Researcher: How does a small helical binder grip a surface that mixes exposed hydrophobic side chains with backbone groups needing hydrogen bonds? That is the problem at this site on dCTP deaminase (dUMP-forming).

The target sequence, possibly one domain of the enzyme, is: MILSGKEIKNKLGKEIIIEPFSEKQLNPNSYNLKLHNELLVYDETVLDMKKQNKAKKIIIPDEGLVLEPGKLYLGRTIEYTGTDKYVPMLEGRSSVGRLGLFIHVTAGFGDVGFHGYWTLEIFCVQPIRIYSGIELCQIYYHSIEGDYDVYSSGKYQNNQGVQPSLLYKDFE

The starting minibinder, 79 residues long, is: QFYGRDNLNRDQLELLARFMEDRRRTGNYGVYSAFAVSFVIRLLRRYIRDGYVSDHDRAALAALFRVNLPAIEAFDRRQ

Predicted complex (target, then binder):
């Protein structure tokens, strides 16, 4: 079952953390999350799965940043979120998808116990100007039945900024 | 035909998938990175297999199809 927006609000400060929180971002069955101004792009011609690849930081200026089509940008949410009780799910908004902007995550998705800022994988199909503070994605929560393991010590737990891939640690 | 939604039908999804796979196979990515092409192919094949994606992904795939329509049509004629 998916928690309603009212249930998300009722559980704030108890079973669900969303910081900062604004009621204006609450939907009937989800909560909109905002884009932070920090982006990372990998600074390597060829990415190596066994290496910590170089990344360059880009700050989205007040007038916005025009994204290059098909280029991978890593962003993060402004909000820190966490729960030990519900399965967190994140997806882009349909209105954002209609502009040809793909939004995805790889860390914390579906992991009960994940706490942190969400690292967003962003690319566009044609040039698009984006701004810090846009509500580009939404989080929603599934109830879980039965006994379960809590995400507690994964590579991305309690991250504090845009987090590049940590896959290279699997080879150490 | 008139619809209120930006939905690709199964034939369009398959055509888009084959178009993107051809670009990967030939190394002709155009403006898109290898990452973006591979990601889109994986998403399309999952969508075709399972019959479901998020509303966000559905809209983004429709936008991708529209933006590339001339190239997709040229590819289709060569098949």
């Amino acid at each position: 079952m998916i928690l309603s927006g009212k249930e998300i609000k009722n559980k704030l400060g108890k079973e669900i953390i969303i910081e900062p929180f604004s009621e204006k971002q609450l939907n009937p069955n989800s909560y909109n999350l905002k884009l932070h101004n920090e982006l990372l792009v990998y600074d390597e011609t060829v990415l190596d799965m066994k290496k910590q690849n170089k990344a360059k930081k880009i700050i989205i200026p007040d007038e916005g940043l025009v994204l290059e089509p098909g280029k991978l940008y890593l962003g993060r949410t402004i909000e820190y979120t966490g729960t030990d009780k519900y399965v967190p799910m994140l997806e882009g908004r349909s209105s954002v998808g209609r502009l040809g902007l793909f939004i995805h995550v790889t860390a914390g998705f579906g992991d009960v116990g994940f706490h942190g800022y969400w690292t967003l994988e962003i690319f566009c199909v044609q040039p698009i100007r984006i701004y810090s503070g846009i509500e580009l994605c939404q989080i929603y929560y599934h109830s879980i039945e039965g006994d379960y393991d809590v995400y507690s010590s994964g590579k991305y737990q309690n991250n504090q900024g845009v987090q590049p891939s940590l896959l290279y640690k699997d080879f150490e | 035909q008139f619809y209120g939604r930006d939905n690709l039908n199964r034939d369009q999804l398959e055509l888009l998938a084959r178009f993107m796979e051809d670009r990967r196979r030939t190394g002709n990515y155009g403006v898109y990175s290898a990452f973006a092409v591979s990601f889109v192919i994986r998403l399309l094949r999952r969508y075709i297999r399972d019959g479901y994606v998020s509303d966000h992904d559905r809209a983004a795939l429709a936008a991708l199809f529209r933006v590339n329509l001339p190239a997709i049509e040229a590819f289709d004629r060569r098949q």

Modeller: The binder meets that surface with its second and third helices and nearby loops. All structures and binding outcomes here are computed, with no measured affinities behind them.

Researcher: The first round is H56N. Binder His56, in helix 3, nestles among target Gly92, Arg93, Val96, Phe102 and Ile103, hydrogen bonding to the backbone of Arg93, Gly97, Leu101 and Ile103. Tell me if this compromises binding.

Modeller: Yes, predicted binding is severely compromised. Asparagine keeps most of the hydrogen bonds, but loses the one to Gly97 and the packing against Arg93, Val96 and Phe102. The histidine ring probably fills this pocket in a way a small amide cannot.

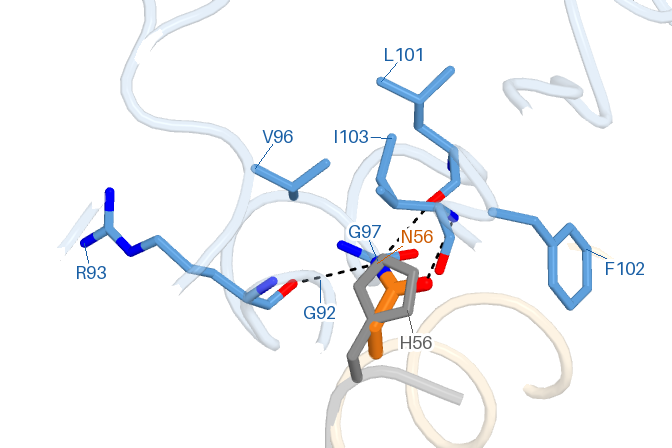
H56N near target Arg93, Val96, Phe102 and Ile103, with the old side chain gray, the new one orange and target residues blue. Throughout, dashed lines are the polar contacts of just the one model drawn; some don't hold up in repeat predictions, and the text doesn't count them.

Researcher: Binder Val40, in helix 2, rests against target Phe123. Is V40A an upgrade or a downgrade?

Modeller: A predicted downgrade. Alanine makes no lasting contact with the target, and is probably too short to cover the aromatic ring.

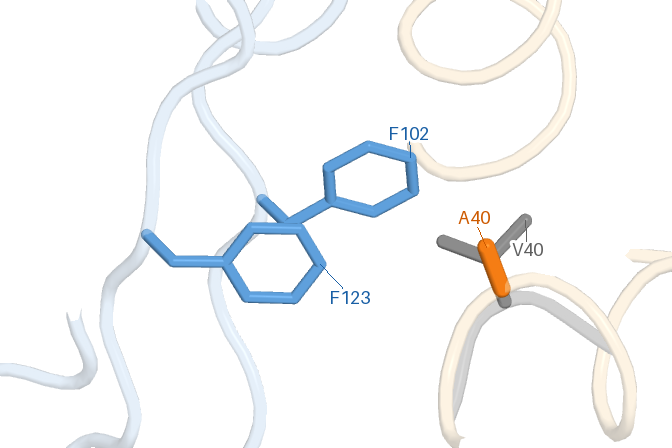
V40A beside target Phe102 and Phe123.

Researcher: Binder Ala60, in helix 3, lies against target Gly97 and Phe102, with a backbone-to-backbone hydrogen bond to Gly97. After A60E, how well does it bind?

Modeller: Probably far less well. No reliable bound arrangement emerges. Such a close backbone approach likely leaves no room for glutamate.

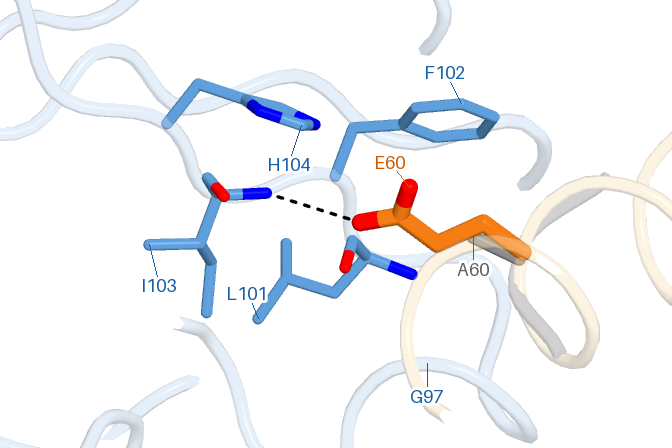
A60E with target Gly97, Leu101 and Phe102.

Researcher: Tyr32, in a binder loop, contacts target Pro69, Gly70 and Val125 and hydrogen bonds to the Val125 backbone. Is Y32M worth synthesizing for tighter binding?

Modeller: No, it probably binds worse. Methionine touches Gly70 and Phe123, and binder Val31 picks up Pro69, but the packing and hydrogen bond at Val125 disappear. A flexible hydrophobic chain seems a poor substitute for a ring tipped with a hydroxyl.

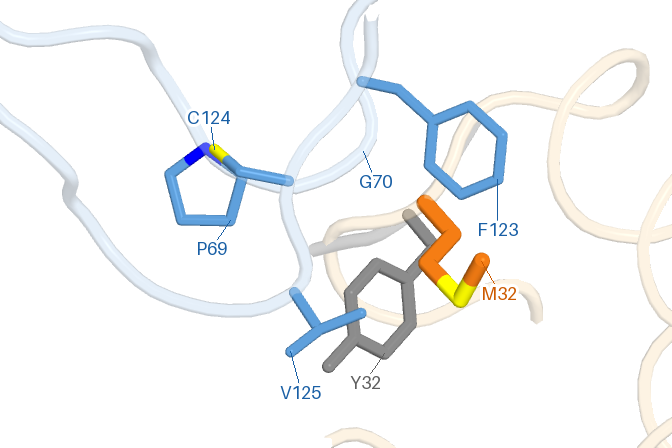
Y32M among target Pro69, Gly70, Phe123 and Val125.

Researcher: Hypothetically, would Y32S, replacing that same tyrosine and its link to target Val125, make binding worse or better?

Modeller: Worse, by prediction. Serine only grazes target Pro69 and Gly70. It has a hydroxyl but lacks the reach, so tyrosine's advantage may be combining bulk with a well-placed hydrogen bond.

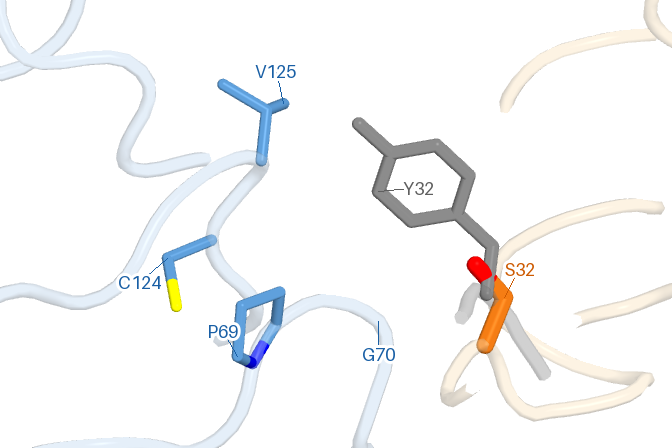
Y32S near target Pro69, Gly70 and Val125.

Researcher: Binder Leu61, in helix 3, leans on target Phe102. Does L61F bind more strongly than the best design so far?

Modeller: No, predicted binding weakens sharply. The new ring still meets Phe102, but binder Phe35 loses target Phe123. The extra bulk may shift how the helices sit.

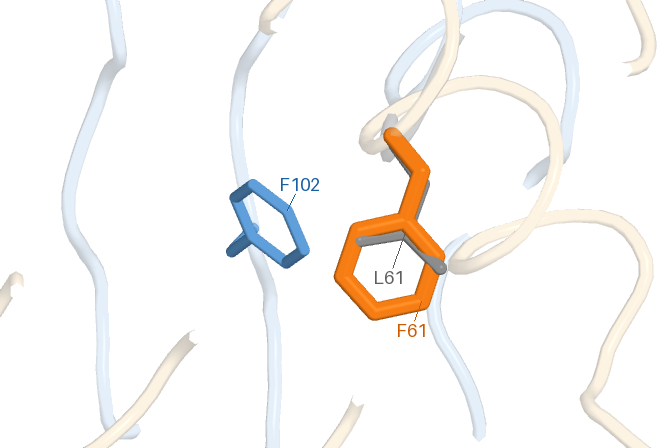
L61F beside target Phe102.

Researcher: Binder Leu43, in helix 2, also touches target Phe102. Tell me if L43Y compromises binding.

Modeller: Yes, heavily, in the prediction. Tyrosine contacts target His104 instead. Binder Ser33 loses its backbone-to-backbone hydrogen bond with target Gly70, and binder Phe35 loses target Phe123, suggesting that the larger residue displaces this stretch.

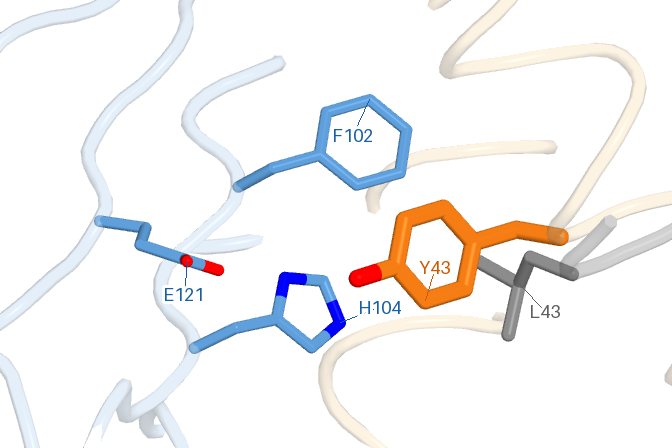
L43Y with target Phe102, His104 and Glu121.

Researcher: Back to binder Ala60, tucked against target Gly97 and Phe102. Is A60L an upgrade or a downgrade?

Modeller: A large predicted downgrade, with no dependable placement on the target. Since hydrophobic leucine fares like charged glutamate, size is the likely problem.

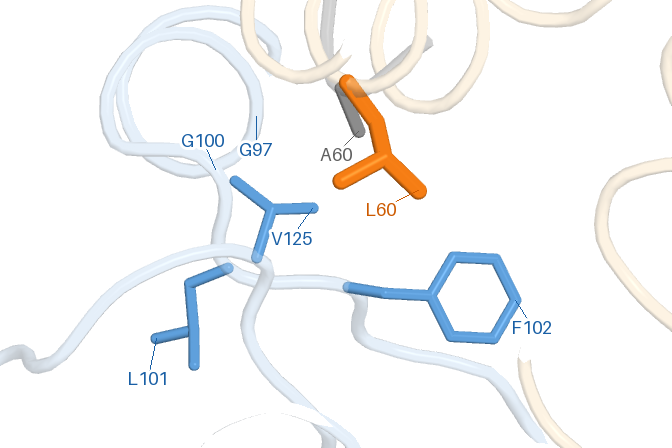
A60L near target Gly97, Leu101 and Phe102.

Researcher: Binder Ala63, in helix 3, only brushes target Gly97, Arg98, Gly100 and Val125. After A63Q, how well does it bind?

Modeller: Probably about as well as before. Glutamine settles against Gly100 and hydrogen bonds to target Gln126, perhaps merely replacing bonds to water. The starting design stays ahead of the discarded variants, and this mutation isn't kept either.

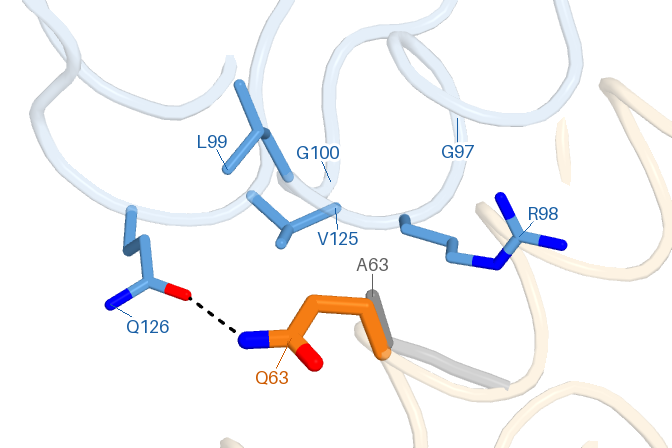
A63Q with target Gly100, Val125 and Gln126.

Researcher: Binder Asp57, in helix 3, hydrogen bonds to target His104. Is D57Y worth synthesizing for tighter binding?

Modeller: Yes, likely worth it, since predicted binding improves. Tyrosine retains a hydrogen bond to His104, adds one to the target's Ile103 backbone and lies against target Phe102. Covering that hydrophobic surface plausibly helps. This becomes the best design so far, and later rounds carry D57Y.

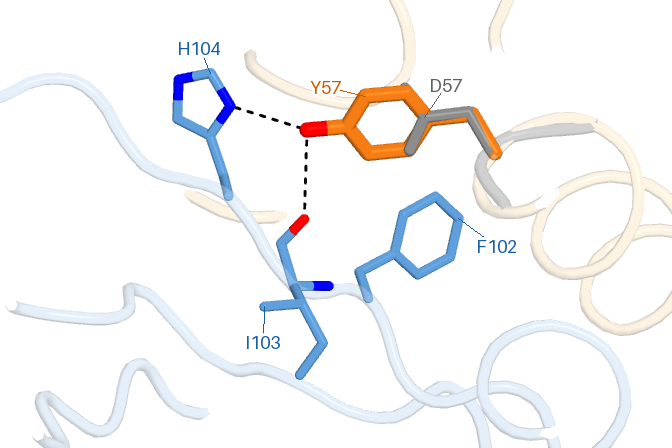
D57Y beside target Phe102, Ile103 and His104.

Researcher: Binder Val67, in helix 3, contacts target Val125 and Gln126. Hypothetically, would V67E make binding worse or better?

Modeller: Much worse, as modelled. Glutamate keeps those neighbours, and binder Phe35 even gains target Glu121, so the contacts alone don't explain it. Pressing a charge against hydrophobic Val125 may be costly.

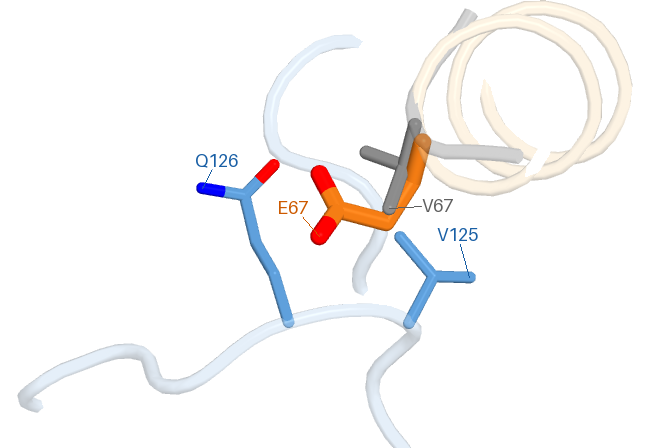
V67E with target Val125 and Gln126.

Researcher: Binder Asp55, in helix 3, just skims target Ser94. Does D55A bind more strongly than the best design so far?

Modeller: No, predicted binding about matches it. Alanine is equally peripheral, so the charge seems to contribute little. Asp55 stays.

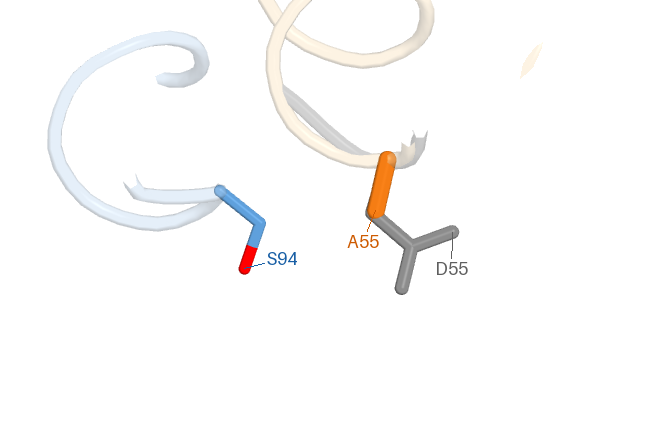
D55A near target Ser94.

Researcher: Binder Tyr57 covers target Phe102 and hydrogen bonds to His104 and the Ile103 backbone. Tell me if Y57F compromises binding.

Modeller: No, predicted binding is intact. Phenylalanine gives up the hydrogen bonds but fits against Phe102, Ile103 and His104. That suggests the ring supplies most of the gain over aspartate. With no improvement, tyrosine remains.

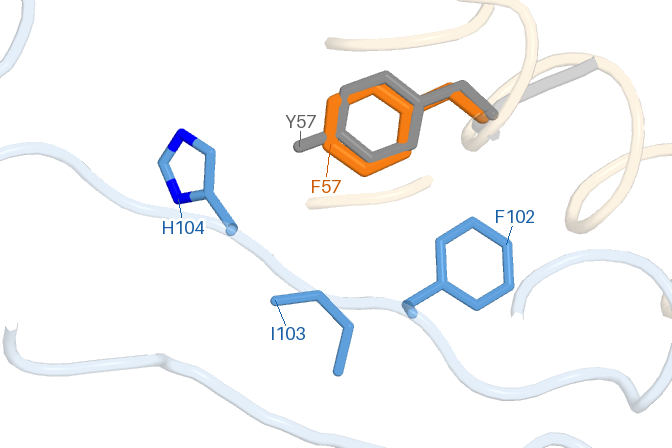
Y57F beside target Phe102, Ile103 and His104.

Researcher: With Tyr57 in place, binder Ala60 still sits against target Gly97 and Phe102. Is A60L an upgrade or a downgrade in this background?

Modeller: Again a large predicted downgrade, with no convincing bound structure. The nearby tyrosine apparently does nothing to relieve the crowding.

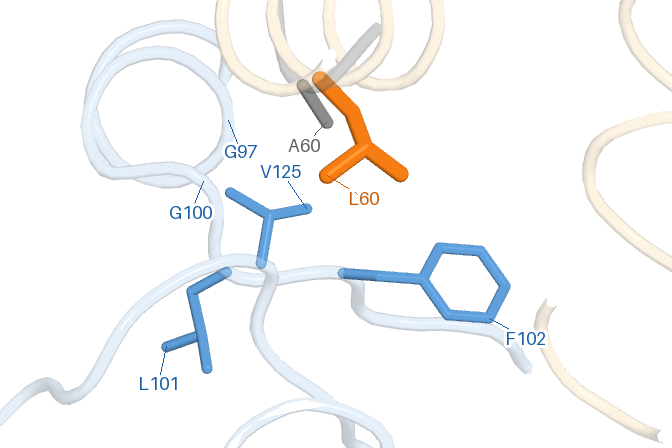
A60L with target Gly97, Gly100 and Phe102.

Researcher: Binder Phe35, in helix 2, spans target Leu72 and Phe123. After F35N, how well does it bind?

Modeller: Probably far less well. Asparagine holds no stable contact with the target. Losing the ring's hydrophobic cover may matter in this design, though asparagine's poor fit to helices could also contribute.

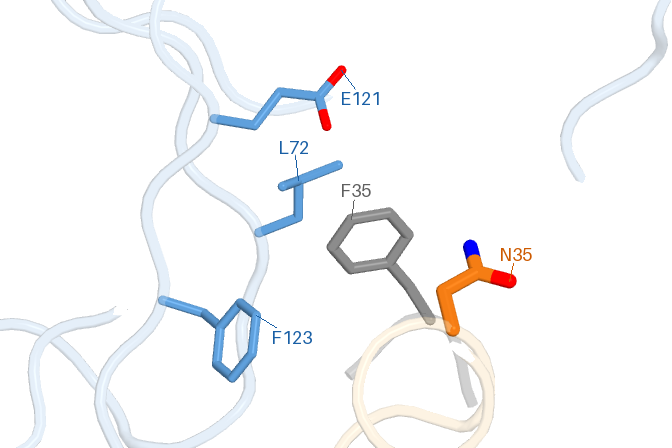
F35N near target Leu72, Glu121 and Phe123.

Researcher: Binder Ala36, in helix 2, touches target Gly70 and Phe123. Is A36M worth synthesizing for tighter binding?

Modeller: Yes, it is expected to bind better. Methionine reaches across target Phe123 and Val125, probably filling space that alanine left open. The adjacent binder loop also adjusts: Tyr32 leaves Gly70, Ser33 trades its hydrogen bonds to Gly70 for packing, and Val31 meets target Pro69 and forms a backbone-to-backbone hydrogen bond with Gly70. The best design so far now carries both A36M and D57Y.

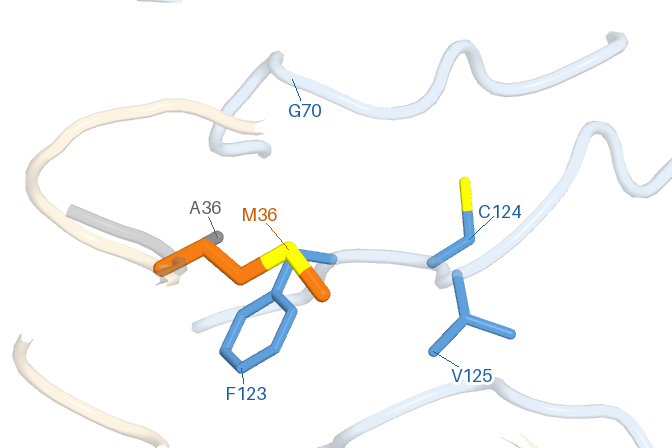
A36M among target Gly70, Phe123 and Val125.

Researcher: Binder Asp55 still has only glancing contact with target Ser94. Hypothetically, would D55E make binding worse or better?

Modeller: Neither, by prediction. Glutamate likewise hardly reaches Ser94, although binder Ala59 now contacts it. As with alanine, the position seems too peripheral to matter, and the mutation is dropped.

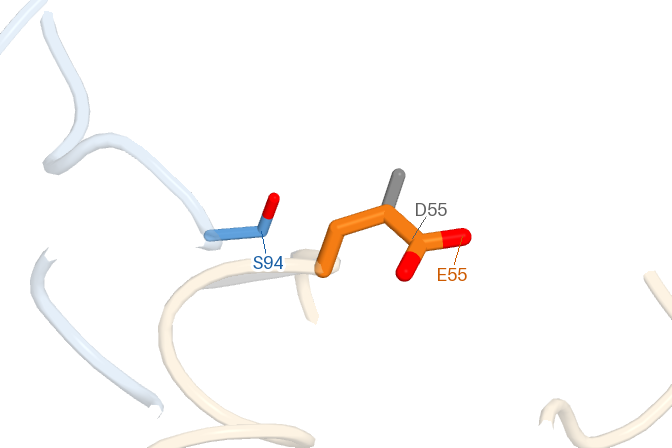
D55E near target Ser94.

Researcher: Binder Phe35 still lies on target Leu72 and Phe123. Does F35Q bind more strongly than the best design so far?

Modeller: No, predicted binding is about level, so phenylalanine stays. Glutamine makes only faint contact with target Leu47 and Leu72, which doesn't explain why it fares so differently from asparagine. Glutamine suits helices better, and binder Met36 may now compensate at Phe123. Both the substitution and the background differ, so these explanations can't be separated.

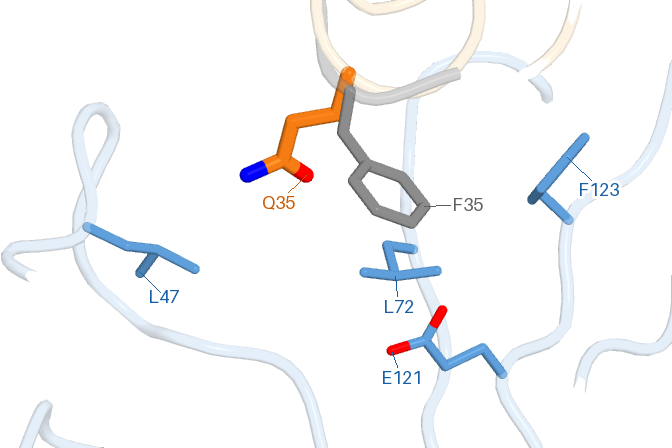
F35Q with target Leu47, Leu72 and Phe123.

Researcher: Which design comes out best overall?

Modeller: The one with A36M and D57Y, predicted to bind far better than the start.

Its sequence is: QFYGRDNLNRDQLELLARFMEDRRRTGNYGVYSAFMVSFVIRLLRRYIRDGYVSDHYRAALAALFRVNLPAIEAFDRRQ

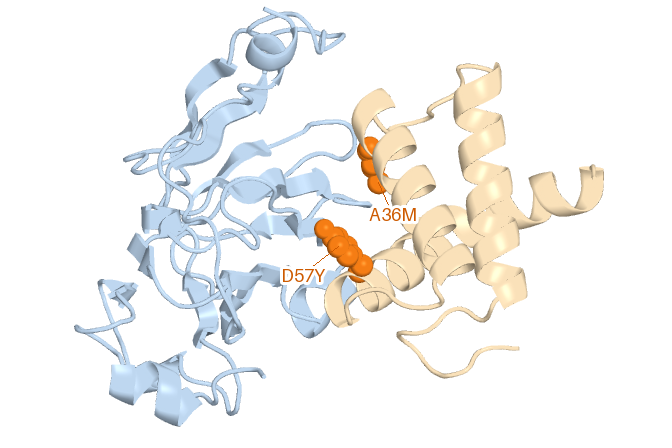
The whole final complex, with the target pale blue, the binder pale orange and the side chains that differ from the start as orange spheres.

Researcher: What does this target want from a binder?

Modeller: The predictions favor well-fitted hydrophobic cover over target Phe102, Phe123 and Val125. On the binder, that means an aromatic ring at 57, with the hydroxyl optional, and methionine's reach at 36. They also favor His56 in its backbone-lined pocket, Tyr32 reaching the target's Val125 backbone, and little Ala60 against target Gly97. Binder Phe35 is a reasonable choice, though glutamine is tolerated alongside Met36.

In the final model, binder Phe39 and Leu64 add hydrophobic contacts, while Asp6 forms a salt bridge with target Arg98 and Arg66 bonds to its backbone, but these positions are untested. Binder positions 55 and 63 look permissive, with no predicted gain from the substitutions tried.

The predictions argue against enlarging binder Ala60, swapping Leu43 or Leu61 for aromatics, trimming Val40 to alanine, or putting asparagine at 35 or a negative charge at 67. They favor added bulk only where the target leaves room for it.